Antibody substitutions against the molybdopterin synthase sulfur carrier subunit

The target, the molybdopterin synthase sulfur carrier subunit from Alphaproteobacteria: MKVLYFSWIKDNIGKNEEDLSLNDNIKTISDLINYLITINENYKKAFSDISIIRFSKNMNLVNIDEMIDNDDEIAFFPPMTGG

The starting antibody Fv: VH: QVQLVQSGAEVKKPGSSVKVSCKASGYTSDEYDVEWVRQAPGQGLEWMGIINVQVGVPDYNQRFKGRVTITADESTSTAYMELSSLRSEDTAVYYCARNDVGSPPEETLWGQGTLVTVSS VL: DIVMTQTPLSLSVTPGQPASISCRSSQSLVDSRGITYLHWYLQKPGQSPQLLIYEASNRASGVPDRFSGSGSGTDFTLKISRVEAEDVGVYYCMQALEDRHTFGQGTKLEIK

Modelled complex:
């Protein structure tokens, strides 16, 4: 799966994209976030407040409980009108 | 100085489509949102939808239910709103607004508006 | 969607007198960081909307100090301490907490 990071999420993590292979325990965006938080402190900081993060699967806005698989492209980005 | 310039007024027949452009000129950020708002004659402002231009992901007012398509071309700093299956009640001035990510709300820019008239 | 309700929908004010416009949201407009996503716009006749007040109480650049915003949570007020002829137009509150923004119905201000 491809994961894309935008704005301050990208700045915290230090990369704009990465490729990941999902194991059987990662079935939703929530599961993916829980995995990403374990990578290092920069990921943990980036995902510390989920209420100000938006998600897309294959260019579609989705909720945190959306099902995902290894073919998907997932993006994490700020609310579209944070101001 | 950044400015938003919208395409010119259009007269359309019922059942057709219109595509309004919104071009930023001058210095531009690559992380911004563009939203679309319309106003029918004598009526209030109606929010239509928004796009995060860098991500390319739109969100829409459900009242338009598949009639509105919002897109962006990052290479030309231009956003588009297309409204299909036009009806006479779609006669309105259509505005775009742009907010750069991380900028305060007071720096939001508005286009000049585009009159779309739907008549037979 | 968050519903925004303005009262009154129309005001007729003698020049130099105060005016007050109320806006109520169907849910709190405060995010997890404590920021209130309530904005006030003025649309003068024949013009695009212009920002007056952002985040409930902050005046936008160039807005005279006779304009003030207050409130929190779900109840908000725009006040004009002394109405002037240039203040005519339609005033809108708008929430930007959710990506799907919503406007109030508008309040038309006229000089009588």
């Amino acid at each position: 799966m491809k994961v894309l990071y935008f704005s301050w999420i990208k700045d915290n993590i230090g990369k704009n994209e990465e490729d990941l292979s999902l194991n059987d325990n990662i079935k939703t965006i929530s599961d993916l976030i829980n995995y990403l938080i374990t990578i290092n402190e920069n990921y943990k900081k980036a995902f510390s407040d989920i209420s100000i993060i938006r998600f897309s699967k294959n260019m579609n806005l989705v909720n945190i409980d959306e099902m995902i698989d290894n073919d998907d492209e997932i993006a994490f980005f700020p609310p579209m009108t944070g101001g | 100085q950044v400015q938003l310039v919208q395409s010119g007024a259009e007269v359309k027949k019922p059942g057709s489509s219109v595509k309004v452009s919104c071009k930023a000129s001058g210095y531009t950020s690559d992380e911004y949102d563009v939203e679309w708002v319309r106003q029918a004659p004598g009526q209030g402002l109606e929010w239509m939808g928004i796009i995060n231009v860098q991500v390319g992901v739109p969100d829409y007012n459900q009242r338009f239910k598949g009639r509105v398509t919002i897109t962006a071309d990052e290479s030309t700093s231009t956003a588009y709103m297309e409204l299909s299956s036009l009806r006479s009640e779609d006669t309105a001035v259509y505005y775009c607004a742009r907010n750069d990510v991380g900028s305060p709300p007071e720096e939001t820019l508005w286009g000049q508006g585009t009159l779309v008239t739907v008549s037979s | 969607d968050i519903v925004m309700t303005q009262t009154p929908l129309s005001l007729s004010v003698t020049p130099g007198q105060p005016a007050s416009i109320s806006c109520r949201s169907s849910q709190s407009l405060v995010d997890s960081r404590g920021i209130t996503y309530l904005h006030w716009y003025l649309q003068k006749p024949g013009q695009s909307p212009q920002l007056l007040i952002y985040e409930a109480s902050n005046r936008a650049s160039g807005v005279p100090d006779r304009f003030s915003g207050s409130g929190s949570g779900t109840d908000f007020t725009l006040k004009i301490s002394r109405v002037e002829a240039e203040d005519v137009g339609v005033y809108y509150c708008m929430q930007a907490l959710e990506d799907r923004h919503t406007f109030g119905q508008g309040t038309k201000l006229e000089i009588k």

The site comprised a hydrophobic patch around Phe6, Met59, Leu61 and Phe77, polar edges at Ser7 and Lys10 and from Asp49 to Arg54, and the C-terminal tail from Pro78 to Gly83. Initially, CDR-H2 covered the patch, heavy Glu31 formed a salt bridge with Lys10, and light Asp99 formed another with Arg54. Both chains met the tail.

Antibody residues are marked heavy or light, and unmarked residues belong to the target. Numbering is sequential along each chain and follows no antibody convention. Every structure and binding outcome here was computed, and nothing was measured. Each design was built on and compared with the best one so far, called the template.

1. Light Tyr37Arg left predicted binding about the same. In CDR-L1, the tyrosine had rested against Gly83, whereas the arginine only grazed Thr81. Heavy Val101 gained contact with Pro78 while light Asp99 lost its packing against Arg54, so gains and losses may have balanced. The starting antibody remained the template.

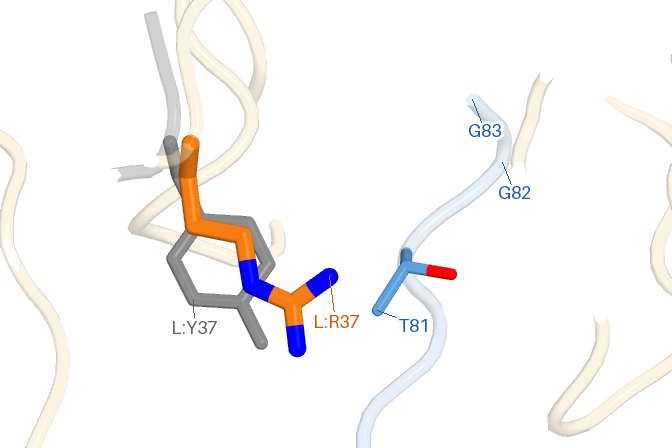
Light Tyr37Arg is shown with the old side chain in gray, the new one in orange, and target Thr81, Gly82 and Gly83 in blue. Dashes in these pictures mark polar contacts in a single prediction; the description keeps to bonds found in a majority of the models.

2. The design with heavy Val55Leu/Val57Tyr and light Glu98Ser was predicted to bind far worse. The two CDR-H2 valines had covered the hydrophobic patch, while light Glu98 in CDR-L3 had only brushed Thr81. The new complex could not be modelled reliably. Larger side chains may have crowded the patch, but no single substitution could be blamed.

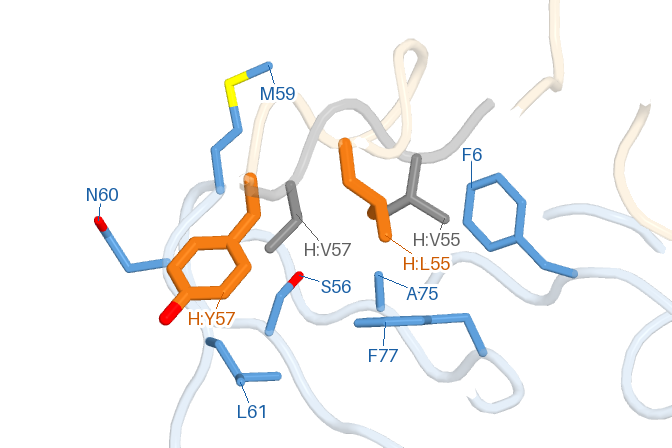
Heavy Val55Leu/Val57Tyr is shown with target Phe6, Met59, Leu61, Phe77 and their neighbors.

3. With heavy Gly56Trp/Pro105Arg, the modelled interface deteriorated. The tryptophan in CDR-H2 lay against Met59, which the glycine had scarcely reached, and the arginine in CDR-H3 hydrogen-bonded to Thr81, where the proline had made no lasting contact. However, light Ser32 lost its hydrogen bond to Ser51. Glycine and proline both shape loops, so replacing them may have cost more than the added contacts returned.

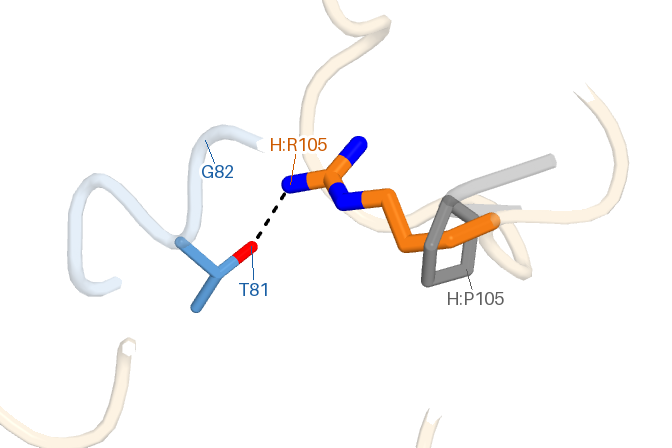
Heavy Pro105Arg is shown near target Thr81 and Gly82, with the old binder overlaid on the new pose.

4. Heavy Gln54Val with light Glu98Thr was predicted to bind more weakly. The valine in CDR-H2 kept the glutamine's contact with Phe6, but heavy Val57 came away from Phe77. The threonine gave up the glutamate's faint contact with Thr81. A more hydrophobic residue beside the patch was therefore no benefit in this combination.

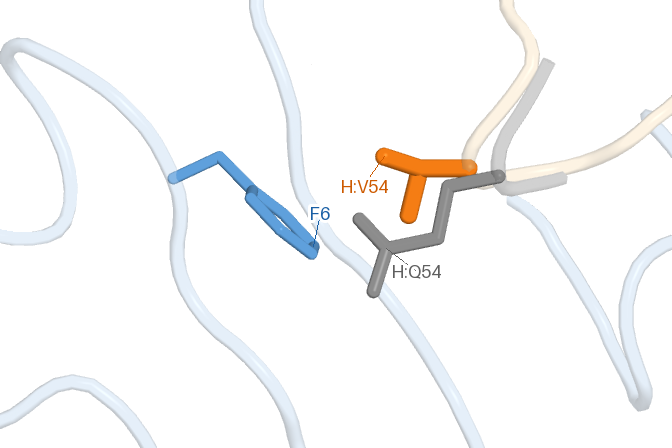
Heavy Gln54Val is shown beside target Phe6, with the old binder overlaid on the new pose.

5. With heavy Asp33Tyr/Val101Leu, the modelled interface improved. The tyrosine in CDR-H1 kept the aspartate's contact with Met80 and also reached Gly82, hydrogen-bonding to its backbone. In CDR-H3, the leucine settled against Ser7 and Pro78, which the valine had only skimmed, and its backbone hydrogen-bonded to Ser7. Heavy Glu35 and heavy Pro105 also engaged the tail, although CDR-H2 lost some packing. Glycines leave their backbone exposed, which may suit a flat ring with a hydroxyl. The pair was carried forward as the new template.

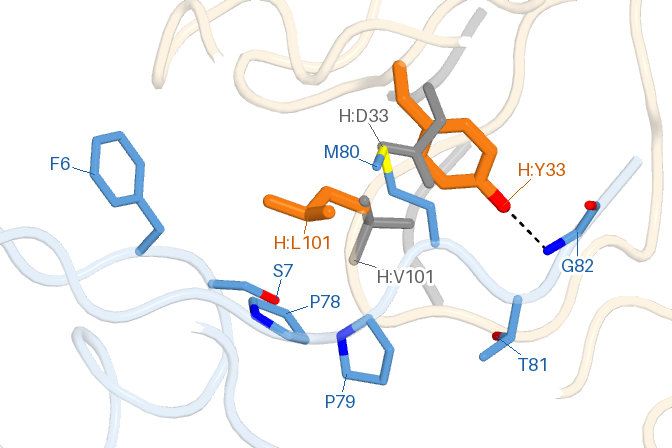
Heavy Asp33Tyr/Val101Leu is shown with target Phe6, Ser7 and Pro78 through Gly82.

6. Combining heavy Tyr33Thr/Asn99Arg with light Asp99Ser gave a design predicted to bind far more weakly. In the template, these residues had hydrogen-bonded to the backbone of Gly82, Gly83 and Met80, respectively, and light Asp99 had also paired with Arg54. No dependable arrangement emerged for the new complex. Disturbing several holds on the tail at once was a plausible cause.

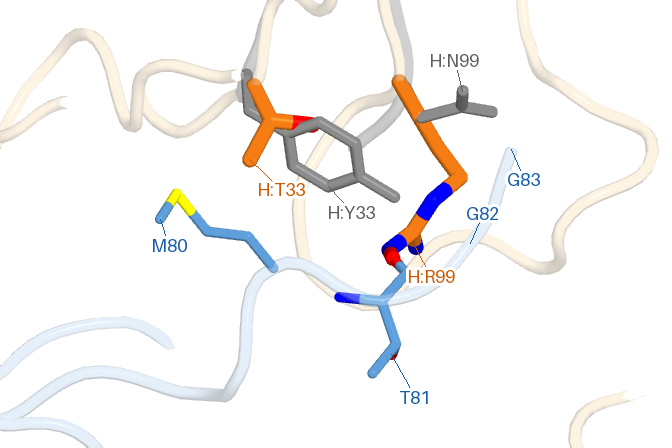
Heavy Tyr33Thr/Asn99Arg is shown with target Met80 through Gly83.

7. Heavy Tyr33Ser alone made the modelled interface deteriorate sharply. The serine still touched Met80 and hydrogen-bonded to its backbone, but the tyrosine's contacts with Gly82 disappeared. Heavy Glu35, heavy Pro105 and light Tyr37 also lost packing against the tail. A hydroxyl on a short side chain apparently could not replace the ring's bulk and reach.

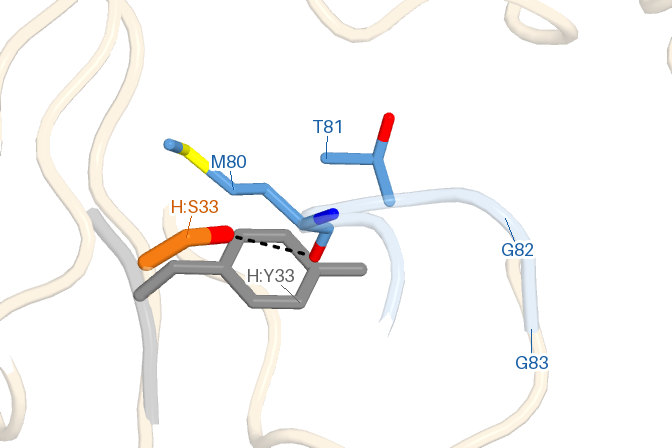
Heavy Tyr33Ser is shown beside target Met80, Thr81, Gly82 and Gly83.

8. The heavy Pro105His design was predicted to bind worse. The proline had rested on Gly82, whereas the histidine found no stable partner on the target. Contacts around the tail shifted: heavy Thr108 gained a hydrogen bond to the Gly83 backbone, and light His101 lost one to that of Gly82. The compact, rigid proline may have helped CDR-H3 fit the tail.

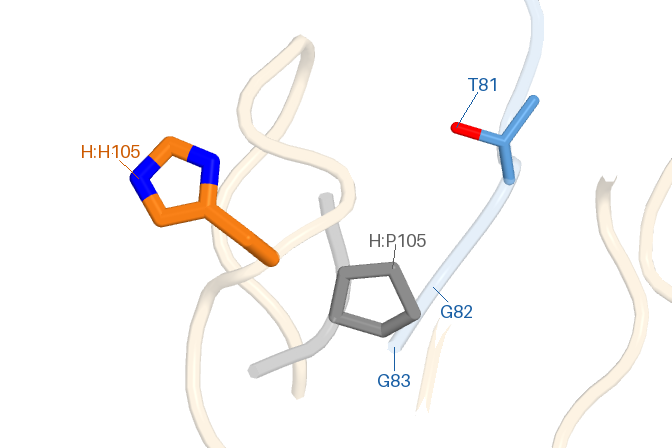
Heavy Pro105His is shown with target Thr81, Gly82 and Gly83.

9. After heavy Glu35Ala, the antibody was predicted to bind much more weakly. This CDR-H1 glutamate had lain against Gly83, which the alanine hardly reached, and light His39 also lost contact with Gly82. Shortening the side chain may have left a gap or removed polar support around the end of the tail.

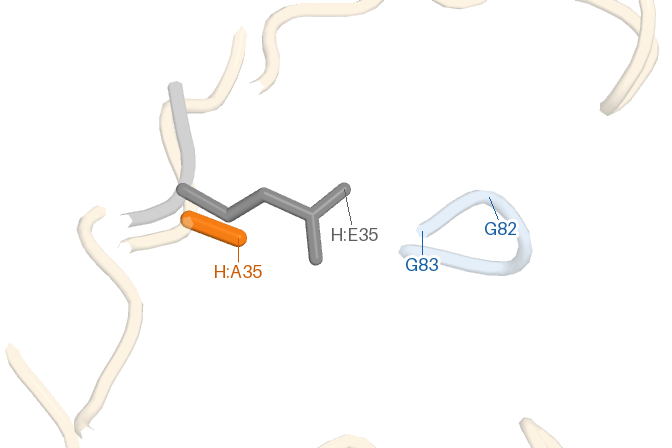
Heavy Glu35Ala is shown next to target Gly82 and Gly83.

10. Heavy Val55Phe together with light Asp99Tyr was predicted to bind far worse. The valine had fitted against Phe6 and Phe77, and the aspartate had engaged Arg54 and Met80. The resulting complex was too uncertain for its contacts to be read. Either ring might have been too bulky, but their effects could not be separated.

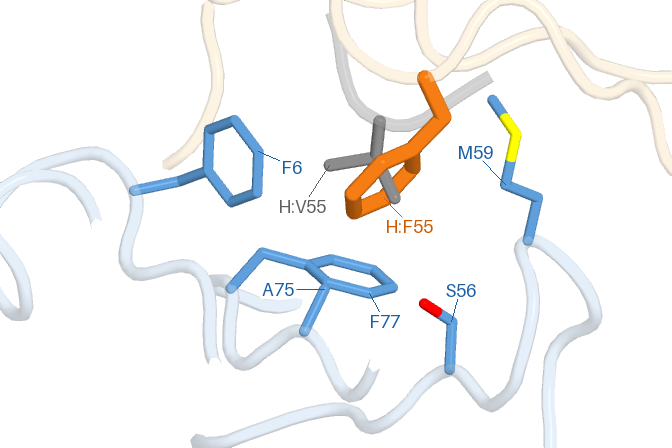
Heavy Val55Phe is shown among target Phe6, Ser56, Met59, Ala75 and Phe77.

11. With heavy Tyr33Lys, the design was predicted to bind more weakly. Like serine, the lysine touched Met80 and hydrogen-bonded to its backbone while losing Gly82. Heavy Glu31 also lost its salt bridge to Lys10. The penalty was smaller than with serine, suggesting that a long, flexible side chain replaced part of what the ring supplied.

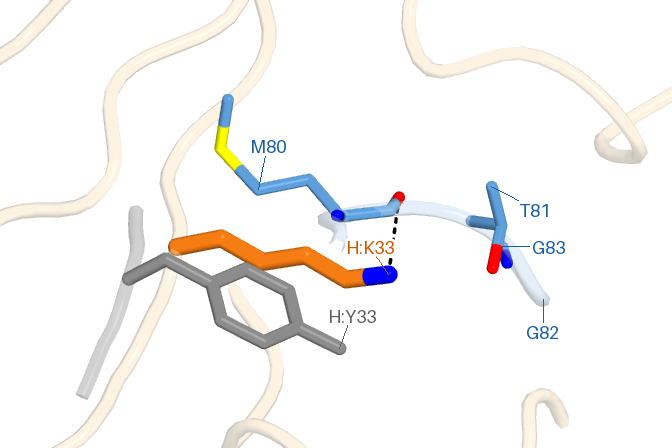
Heavy Tyr33Lys is shown with target Met80 through Gly83.

12. Heavy Asp59Thr/Asn99Leu caused the modelled interface to deteriorate. Heavy position 59 in CDR-H2 stayed in marginal contact with Leu61. In CDR-H3, the asparagine's hydrogen bond to the Gly83 backbone gave way to a glancing contact between leucine and Gly82. A leucine side chain cannot hydrogen-bond, which offered a likely explanation, although neither substitution was tried alone.

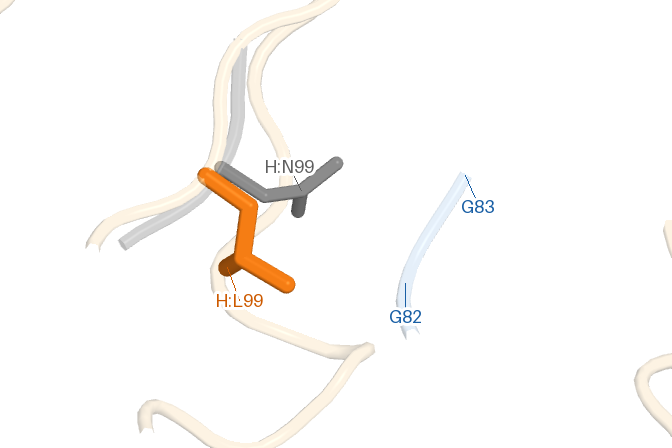
Heavy Asn99Leu is shown near target Gly82 and Gly83.

13. The light Arg33Tyr design was predicted to bind worse. The CDR-L1 arginine had leaned against Ile52, and the tyrosine instead hydrogen-bonded to Asp49. Farther away, heavy Tyr33 moved its hydrogen bond from Gly82 to Gly83, and heavy Glu31 and heavy Glu35 lost packing. The new polar contact apparently did not make up for these changes.

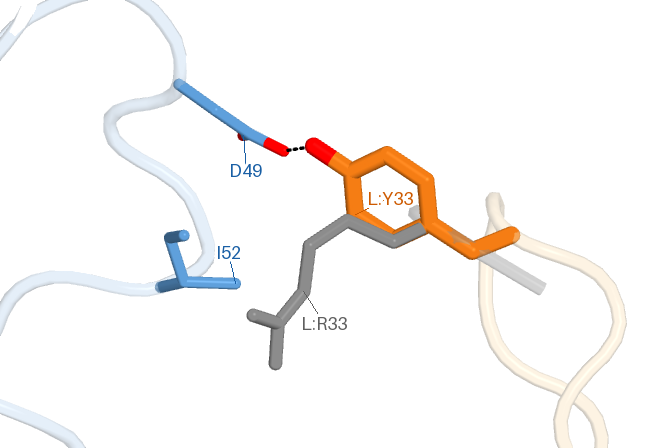
Light Arg33Tyr is shown with target Asp49 and Ile52.

14. The heavy Asn52Phe/Leu101Ile/Gly102Asp design was predicted to bind more tightly. In CDR-H2, the asparagine had only brushed Phe77 and Met80, whereas the phenylalanine nestled against both and against Phe6, a natural match for nonpolar surface. In CDR-H3, the isoleucine kept Pro78 and exchanged Ser7 for Met80. The aspartate hydrogen-bonded to Ser7, which the glycine had hardly contacted, perhaps making up for the bond lost with leucine. Their individual shares were unknown, and all three entered the template.

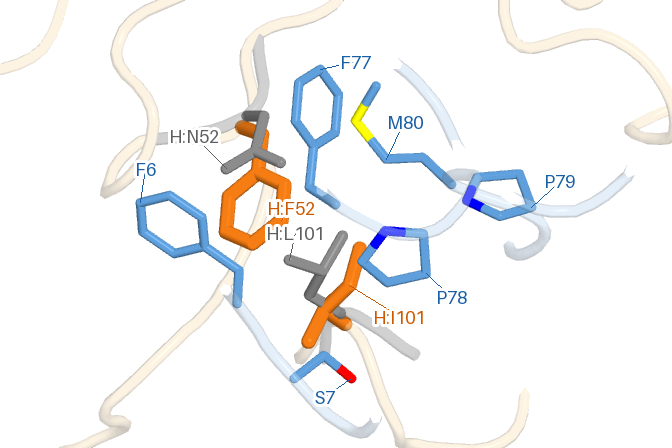
Heavy Asn52Phe/Leu101Ile is shown with target Phe6, Ser7 and Phe77 through Met80.

15. With heavy Glu31Thr/Val55Phe/Ile101Val, the modelled interface deteriorated greatly. The threonine kept Phe6 but lost the glutamate's bonds to Ser7 and Lys10, which heavy Asp102 took over. Valine at heavy position 101 met Phe6 instead of Pro78 and Met80. The new phenylalanine added Ser56, Met59 and Ala75 to the old contacts with Phe6 and Phe77, yet heavy Phe52 and heavy Gln54 both lost Phe6. The large ring may have gained its contacts by displacing its neighbors.

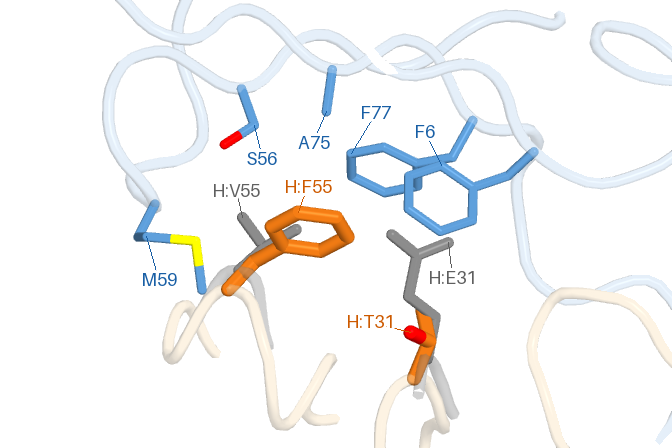
Heavy Glu31Thr/Val55Phe is shown with target Phe6, Ser56, Met59, Ala75 and Phe77, with the old binder overlaid on the new pose.

16. Light Asp99Ser alone left predicted binding essentially unchanged. The serine stayed against Met80 but lost the hydrogen bond to its backbone and the salt bridge to Arg54. Light His39 gained a hydrogen bond to the Gly82 backbone, perhaps in compensation. Heavy Glu35 also lost its packing against Gly83, so that contact alone did not explain design 9. The salt bridge appeared dispensable here, but the template kept its aspartate.

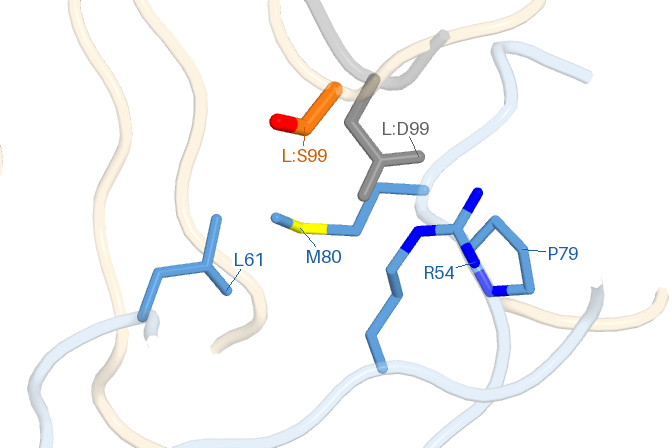
Light Asp99Ser is shown with target Arg54, Leu61, Pro79 and Met80.

17. After heavy Val55Ala, the antibody was predicted to bind better. The alanine kept Phe6 and gave up Phe77, while heavy Val57 gained contact with Phe77 and Ser56. The backbone of light Leu97 formed a hydrogen bond to Arg54, though heavy Tyr33 lost its packing against Gly82. A smaller side chain may have let CDR-H2 sit closer to the patch, consistent with the poor results of designs containing leucine or phenylalanine here. The substitution was kept.

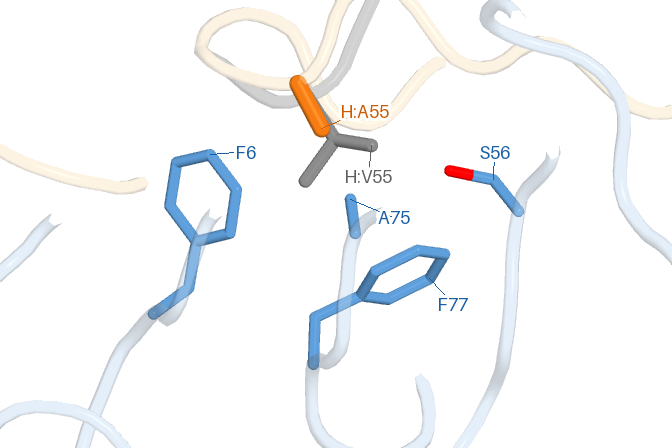
Heavy Val55Ala is shown with target Phe6, Ser56, Ala75 and Phe77.

Design 17 was the best overall. It carried heavy Asp33Tyr/Asn52Phe/Val55Ala/Val101Ile/Gly102Asp with an unchanged light chain, had a confidently modelled interface, and was predicted to bind far better than the starting antibody.

Its sequence: VH: QVQLVQSGAEVKKPGSSVKVSCKASGYTSDEYYVEWVRQAPGQGLEWMGIIFVQAGVPDYNQRFKGRVTITADESTSTAYMELSSLRSEDTAVYYCARNDIDSPPEETLWGQGTLVTVSS VL: DIVMTQTPLSLSVTPGQPASISCRSSQSLVDSRGITYLHWYLQKPGQSPQLLIYEASNRASGVPDRFSGSGSGTDFTLKISRVEAEDVGVYYCMQALEDRHTFGQGTKLEIK

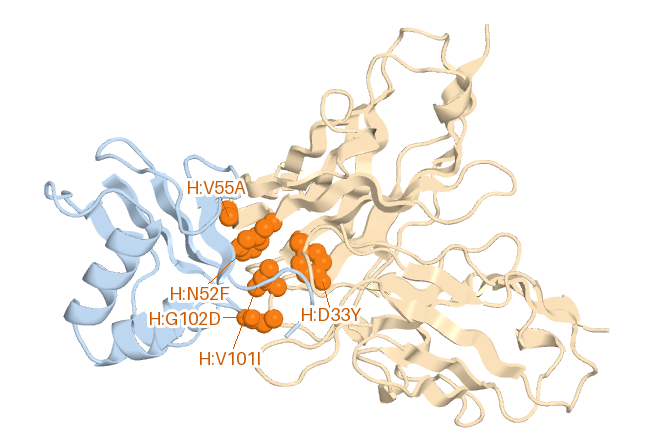
The whole final complex is shown with the target in pale blue, the binder in pale orange, and side chains that differ from the start as orange spheres.

Against this target, the predictions favored a close nonpolar fit over Phe6, Phe77, Pro78 and Met80. The best combination placed an aromatic ring at heavy 52, a small alanine at heavy 55, valine at heavy 57 and isoleucine at heavy 101. At the edges, it used acidic residues at heavy 31 and 102 for Lys10 and Ser7, light Ser32 for Asp49 and Ser51, and light Arg33 for Ile52. Several of these preferences, including those at heavy 52, 101 and 102, rested on grouped substitutions.

Along the tail, the predictions favored tyrosine at heavy 33, glutamate at heavy 35, proline at heavy 105 and, less certainly, a hydrogen-bonding asparagine at heavy 99. Light 37 tolerated arginine, and light 99 tolerated serine. The changes to avoid, by these predictions, were shrinking heavy 33 or 35, replacing heavy Pro105, and making combinations that added bulk at heavy 55 to 57, even when the larger side chain touched more of the target.